How does an antibody grip a surface where greasy side chains lie among loops of exposed, polar backbone? That is the problem at this site on a DUF695 domain-containing protein from Nocardioidaceae. Covering hydrocarbon is favourable, but any polar group that loses its water needs a new partner.

The target: MTSLPPVHTQSDLLAVWRQLMEPLGFGGSSVWMLRIQPDRAVVPQVVEIAEVEGPPEPDLTESFAEVLRLLDQDDPGHAYAFLRSRPGTGTADHTDRAWAAFLYDAGRVAGVGVEVVHLATDADVVPLPLDEIGLGRTA

The starting antibody Fv: VH: QVQLQESGPGLVKPSETLSLTCAVSGYNLGLFQAWGWIRQPPGKGLEWIGSIYSNGETKYNPSLKSRVTISVDTSKNQFSLKLSSVTAADTAVYYCAGTLIHIRAALNWGQGTLVTVSS VL: QSVLTQPPSVSAAPGQKVTISCSGSSSVIGGDRLSWYQQLPGTAPKLLIYDSIQRLSGIPDRFSGSKSGTSATLGITGLQTGDEADYYCGTWDKNGAWVFGGGTKLEIK

The two are predicted to dock like this:
């Protein structure tokens, strides 16, 4: 199978997600996963976690982190790229940010690299960088 | 701008193998999804023959499974259908079609090619 | 026999509205991921609606989809003579097999 273009920057990753998610228009909410090899080639397999309409349950972080850790044990040094897709044209909402925070947190707990999380809506594909989703941070 | 085009013989003799190729342009096969073959006997509905997925896995219509092989050639950006031991019942318009990952539907279709099974 | 059931035909006059139904078991339809295709005479099928309600870019808004339980509906308003075609619903079952309904012929009087 021919691989997707290599991912060195956030712009590269955004371009990959746009190729995969266009044409836009979503009937339900999903989280999608790509894996990126140590040489930055994208594994040509996309995993969908469908029917994730509400925010993630807080107690799932450890379970999901264990899945990521097992994947990393089988293929060490891979990075993980996630995208949330959902219906609607509005900019990121509380649920979108909660999913991004969960995915970043699961990666941290698992000890694997998580690339910038993206959001695909009926209008656009946009990044959700960790420093812009600061839910649960004290100030 | 994705284009699919079927090619192959339009006439096949009974008991022989029907062989078709779908050429894909404007899209790299490695960026996808699933690619499939669908046929339509004259005056009848659409019948899925089988498909090949990005992970290399194939799925075939159970009624045809013993006679069908679908394969891909990524260096030529093509995929193919072989249907063995054909009879007049296999006369149909044959379409290739492709999907994107989040659209679980046949988004891109070829124009179709009529294959007639006749002596 | 198709596991997705459609009426064999519907008819209406230009400018009118028509609906075409598609039904199946929950094991076939699964979630809400049903598609609709238009096949004009002598041409390949063309995707109109996916995920039960999502209109593909470039499809006029007089085409719409809806779903209730294990049933889905394609609605066409403002009928034009160029809408005379066969319409198919389709889905991917839980095993990845592609499933099509038997088709509905729309005749414009």
């Amino acid at each position: 199978m021919t691989s997707l273009p290599p991912v060195h920057t956030q712009s590269d990753l955004l371009a990959v997600w746009r190729q995969l998610m266009e044409p836009l228009g979503f009937g339900g909410s999903s989280v999608w996963m790509l894996r990126i090899q140590p040489d930055r080639a994208v594994v040509p397999q996309v995993v969908e976690i469908a029917e994730v309409e509400g925010p993630p349950e807080p107690d799932l972080t450890e379970s999901f982190a264990e899945v990521l850790r097992l994947l990393d044990q089988d293929d060490p040094g891979h990075a993980y790229a996630f995208l949330r897709s959902r219906p609607g044209t509005g900019t990121a909402d509380h649920t979108d940010r909660a999913w991004a925070a969960f995915l970043y947190d699961a990666g941290r707990v698992a000890g694997v690299g998580v690339e910038v999380v993206h959001l695909a809506t009926d209008a656009d594909v946009v990044p959700l960088p960790l420093d812009e989703i600061g839910l649960g941070r004290t100030a | 701008q994705v284009q699919l085009q079927e090619s192959g013989p339009g006439l096949v003799k009974p008991s022989e193998t029907l062989s078709l190729t779908c050429a894909v342009s404007g899209y790299n096969l490695g960026l996808f999804q699933a690619w499939g073959w669908i046929r339509q006997p004259p005056g009848k509905g659409l019948e899925w023959i089988g498909s090949i997925y990005s992970n290399g896995e194939t799925k075939y219509n159970p009624s045809l499974k013993s006679r069908v092989t679908i394969s891909v050639d990524t260096s030529k950006n093509q995929f193919s259908l072989k249907l063995s031991s054909v009879t007049a019942a296999d006369t149909a318009v044959y379409y290739c079609a492709g999907t994107l990952i989040h659209i679980r539907a046949a988004l891109n279709w070829g124009q179709g090619t009529l294959v007639t099974v006749s002596s | 026999q198709s596991v997705l059931t459609q009426p064999p035909s519907v008819s209406a006059a230009p400018g009118q509205k028509v609906t075409i139904s598609c039904s199946g078991s929950s094991s076939v339809i699964g979630g809400d991921r049903l598609s609709w295709y238009q096949q004009l005479p002598g041409t390949a099928p063309k995707l109109l609606i996916y995920d039960s309600i999502q209109r593909l870019s470039g499809i006029p808004d007089r085409f719409s989809g809806s779903k209730s339980g294990t049933s889905a509906t394609l609605g066409i308003t403002g009928l034009q003579t160029g809408d005379e075609a066969d319409y198919y619903c389709g889905t991917w079952d839980k095993n990845g097999a592609w499933v099509f309904g038997g088709g509905t012929k729309l005749e414009i009087k």

Numbering is sequential along each chain. Antibody residues are marked heavy or light, and the rest belong to the target. All structures and binding effects here are computed rather than measured, so they may be mistaken.

## Trial 1: Heavy 100

Does L to K at heavy position 100 diminish binding?

Prediction: No, it enhances it. In CDR-H3, leucine only grazes target E22 and P23, whereas lysine hydrogen-bonds to the backbone of Q19 and E22. Its ammonium group probably suits the carbonyls exposed where a helix ends. Heavy L107 and light L56 also gain contact with P23. This becomes the current lead.

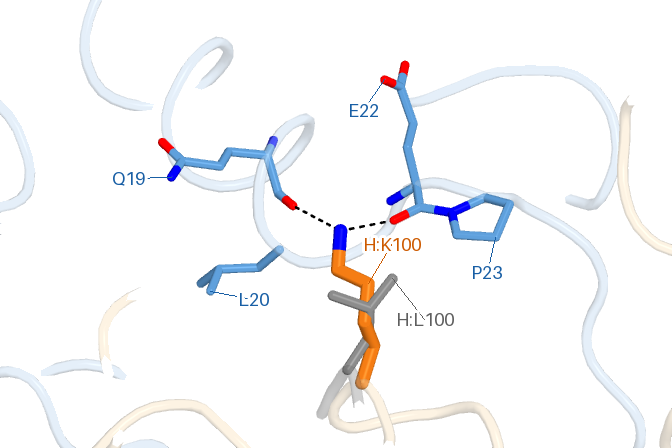
L to K at heavy 100, old side chain gray and new orange, with target Q19, L20, E22 and P23 in blue. Here and below, any dashes link polar atoms that lie close in one sampled model; some don't hold up in repeat predictions, and the text doesn't count them.

## Trial 2: Heavy 31, light 54

Are L to F at heavy position 31 and Q to V at light position 54 a help or a hindrance?

Prediction: A large help. The CDR-H1 leucine touches target L4, L20 and P44; in a shifted pose, phenylalanine nestles among L4, P5, V16, Q19 and L20. In CDR-L2, valine rests against G25, which glutamine only brushes. The broad ring plausibly fills a hydrophobic patch, though either mutation could contribute. Both carry forward.

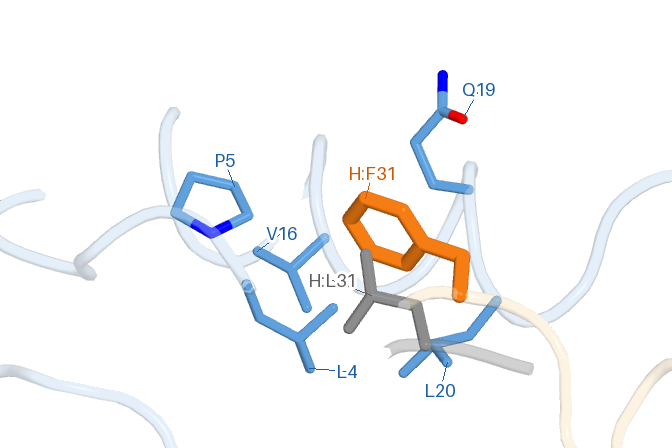
L to F at heavy 31 among target L4, P5, V16, Q19 and L20, with the old binder overlaid on the new pose.

## Trial 3: Light 50 and 51

Do Y to F at light position 50 and D to S at light position 51 make a stronger partner than the current lead?

Prediction: No, a far weaker one. Phenylalanine at this framework position still meets target G25 but lacks the hydroxyl that bonds to its backbone. Light 51 skims G27 either way. The lost hydrogen bond is the likelier cause, although the mutations are not separated.

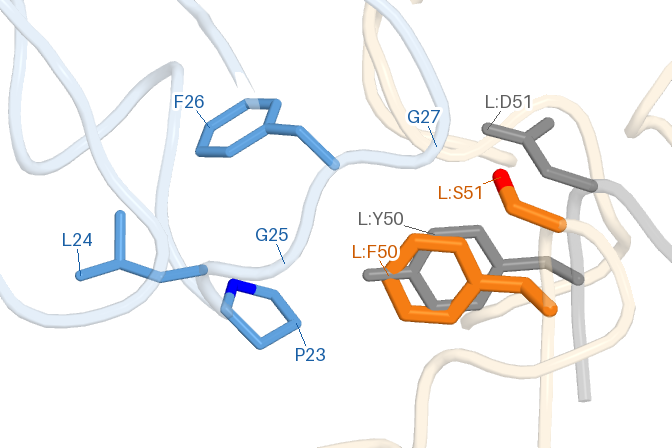
Y to F at light 50 and D to S at light 51 beside target P23 through G27.

## Trial 4: Heavy 27 and 55

Do Y to F at heavy position 27 and N to Q at heavy position 55 favour or disfavour binding?

Prediction: They do neither. Heavy 27 loses its hydrogen bond to the target's Q19 backbone, while either amide in CDR-H2 lies against Q45. This tyrosine hydroxyl appears dispensable. The current lead stays.

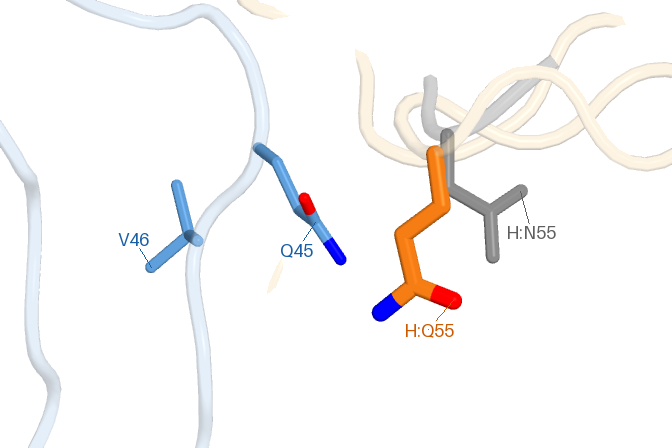
N to Q at heavy 55 beside target Q45 and V46.

## Trial 5: Heavy 31 and 101

Is binding diminished by F to I at heavy position 31 with I to V at heavy position 101?

Prediction: Yes, diminished. The pose moves, and heavy 31 gives up target P5, V16 and Q19 while picking up P44. Heavy 101 keeps W32 but trades M21 and V46 for L20. Both side chains shrink and probably fill the hydrophobic surface less well, despite new contacts elsewhere.

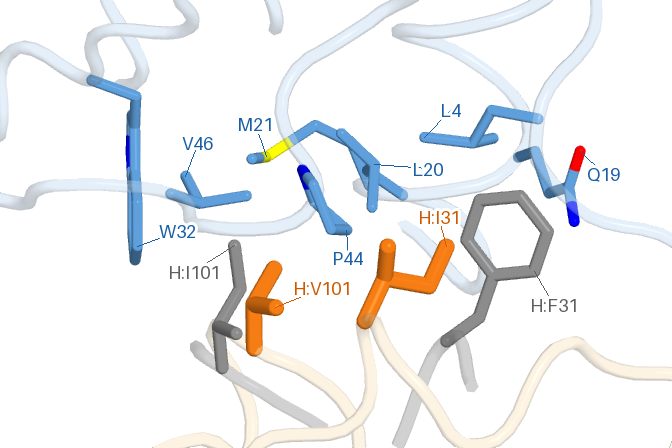
F to I at heavy 31 and I to V at heavy 101 near target L4, L20 and W32, with the old binder overlaid on the new pose.

## Trial 6: Heavy 27 and 101

What is your verdict on Y to I at heavy position 27 with I to P at heavy position 101?

Prediction: A help. Heavy 27 again loses its bond to target Q19. Proline keeps W32 and V46 and exchanges M21 for L20. Its ring may steady CDR-H3 while supplying a nonpolar face, but the contacts alone do not explain the gain. Both mutations join the current lead.

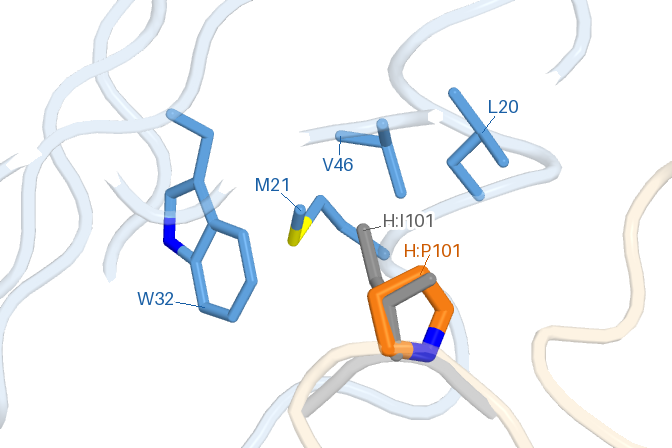
I to P at heavy 101 against target L20, M21, W32 and V46.

## Trial 7: Heavy 30 and 33

Does the target get a stronger partner from G to S at heavy position 30 with Q to R at heavy position 33?

Prediction: No, an equivalent one. Serine sits against target L4, which glycine hardly reaches, and heavy 33 swaps a glancing contact with V46 for one with E48. These CDR-H1 contacts seem too marginal to matter, and neither mutation is kept.

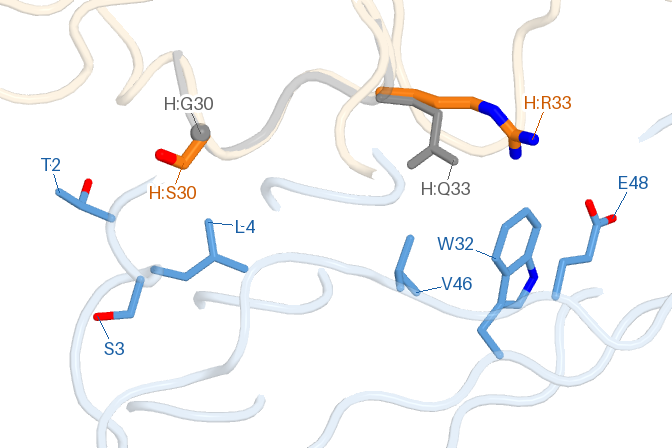
G to S at heavy 30 and Q to R at heavy 33 near target L4, V46 and E48.

## Trial 8: Heavy 103, light 50

Is binding favoured by I to V at heavy position 103 with Y to H at light position 50?

Prediction: It is disfavoured. The shorter valine loses isoleucine's hold on target P23. Histidine keeps the hydrogen bond to G25 but not tyrosine's snug fit there. The pose also shifts, taking heavy F31 off V16 and Q19. Lost nonpolar contact at either mutated position could be responsible.

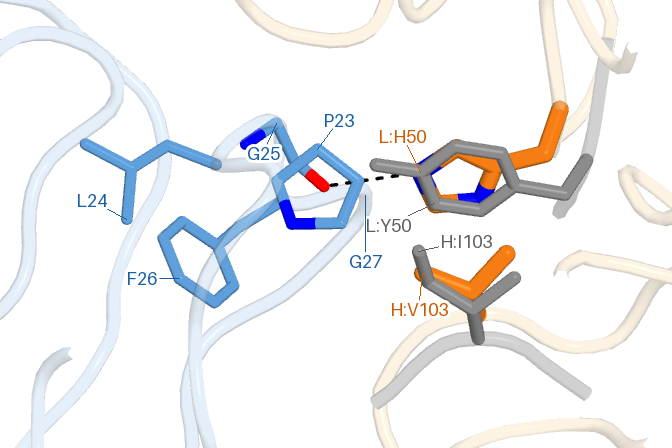
I to V at heavy 103 and Y to H at light 50 along target P23 through G27.

## Trial 9: Heavy 54

Does S to N at heavy position 54 diminish binding?

Prediction: No, it stays about level. Serine lightly touches target M1, P44 and Q45. Asparagine bonds to the P44 backbone and, through its own backbone, to Q45. These bonds may merely replace bonds to water. The current lead keeps serine.

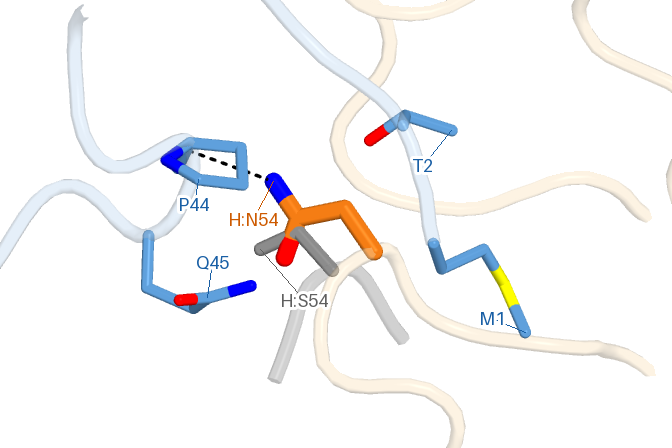
S to N at heavy 54 near target M1, P44 and Q45.

## Trial 10: Heavy 104

Is R to H at heavy position 104 a help, a hindrance, or neither?

Prediction: Neither, really. Arginine forms a salt bridge with target E48, while histidine finds no lasting contact. The attraction perhaps only just repays the cost of stripping water from the charges. Arginine stays.

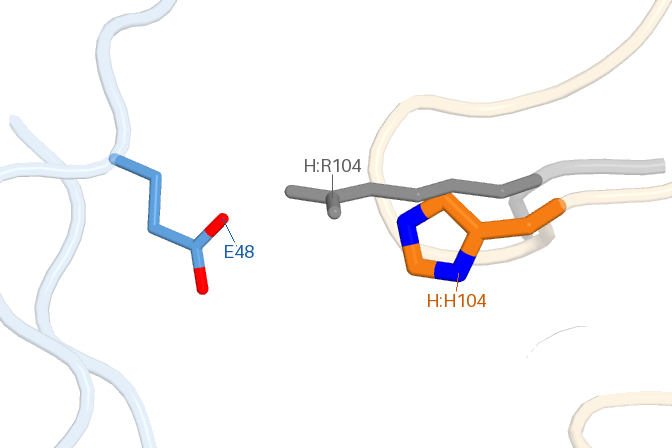
R to H at heavy 104 with target E48.

## Trial 11: Heavy 28 and 34

Would N to L at heavy position 28 with A to F at heavy position 34 make a stronger partner?

Prediction: No, a much weaker one. Neither original residue holds the target steadily. Leucine now lies along M1, T2 and S3, but phenylalanine finds no steady target contact. As the pose shifts, heavy F31 loses Q19 and heavy T74 loses T2. The bulky ring may distort CDR-H1 from within, though leucine could share the blame.

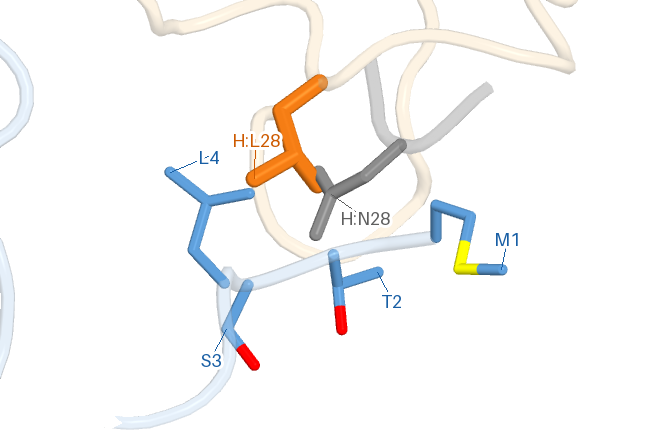
N to L at heavy 28 beside target M1 through L4.

## Trial 12: Heavy 30 and 54

Does G to S at heavy position 30 with S to N at heavy position 54 favour or disfavour binding?

Prediction: Neither. Faint contacts become hydrogen bonds, from serine to target T2 and from asparagine to P44 and Q45. Again, water may serve these polar groups equally well. The current lead is unchanged.

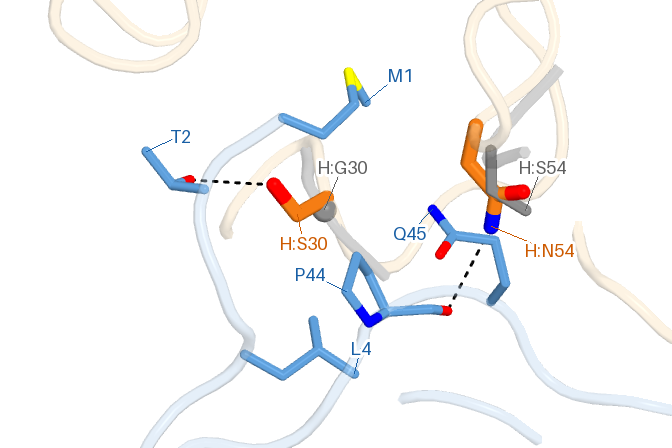
G to S at heavy 30 and S to N at heavy 54 near target T2, P44 and Q45.

## Trial 13: Heavy 33

Is binding diminished by Q to R at heavy position 33 alone?

Prediction: Yes. Glutamine only brushes target V46, while arginine forms a salt bridge with E48. However, the pose moves, heavy F31 trades V16 and Q19 for L34 and P44, and heavy T74 leaves T2. In trial 7 the same arginine comes with no bridge, shift or predicted penalty, so the rearrangement is probably the cost.

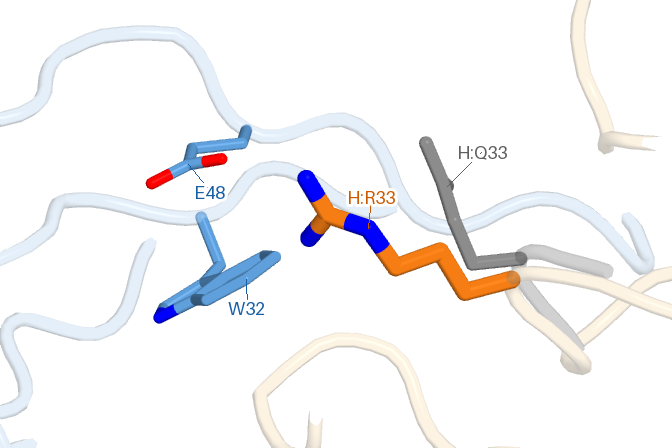
Q to R at heavy 33 near target W32 and E48, with the old binder overlaid on the new pose.

## Trial 14: Heavy 30, light 53

How would you judge G to S at heavy position 30 with I to K at light position 53?

Prediction: Neither help nor hindrance. Serine only skims target S3 and L4, and light 53 has no stable contact as either residue, so its new charge probably stays in solvent. Neither is kept.

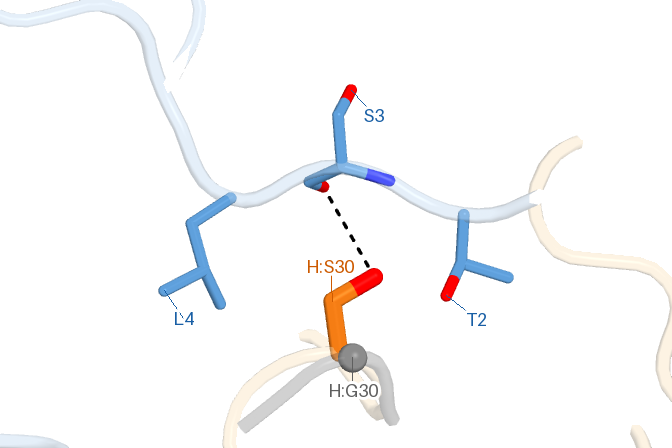
G to S at heavy 30 near target T2, S3 and L4.

## Trial 15: Heavy 30

Does G to S at heavy position 30 alone give a stronger partner?

Prediction: No, an equivalent one. Glycine grazes target L4 and P44, and serine grazes T2, S3 and L4. The small hydroxyl appears to add little, and glycine stays.

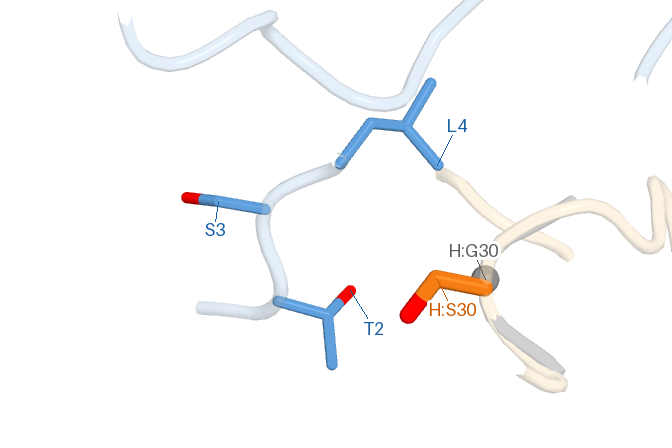
G to S at heavy 30 beside target T2, S3 and L4.

## What the target wants

The best design comes from trial 6 and is predicted to bind far better than the start. It carries heavy I27, F31, K100 and P101, with light V54.

Its sequence: VH: QVQLQESGPGLVKPSETLSLTCAVSGINLGFFQAWGWIRQPPGKGLEWIGSIYSNGETKYNPSLKSRVTISVDTSKNQFSLKLSSVTAADTAVYYCAGTKPHIRAALNWGQGTLVTVSS VL: QSVLTQPPSVSAAPGQKVTISCSGSSSVIGGDRLSWYQQLPGTAPKLLIYDSIVRLSGIPDRFSGSKSGTSATLGITGLQTGDEADYYCGTWDKNGAWVFGGGTKLEIK

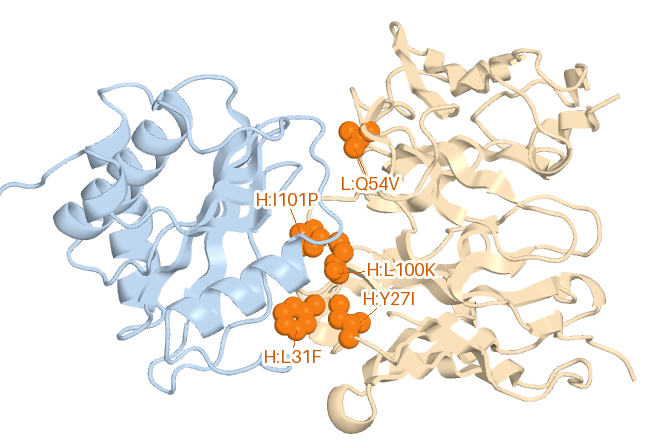
The final complex, target pale blue and binder pale orange, with side chains that differ from the start as orange spheres.

The predictions favour a well-filled hydrophobic centre: an aromatic ring at heavy 31 against target L4, P5, V16, Q19 and L20, proline at heavy 101 against L20, W32 and V46, and isoleucine at heavy 103 on P23. Light 50 seems to need tyrosine, which both covers G25 and bonds to its backbone, with light V54 alongside. These preferences are inferred from paired mutations.

The clearest single predicted gain is lysine at heavy 100, donating hydrogen bonds to the Q19 and E22 backbone. Heavy H102, never varied, similarly bonds to the M21 and P23 backbone while touching F26 and W32.

Extra hydrogen bonds at heavy 30 and 54 bring no predicted benefit, nor do salt bridges to E48. The predictions argue against trimming the central side chains to smaller branched ones, adding bulk at heavy 28 and 34 together, and any mutation that draws heavy F31 away from the target's helix.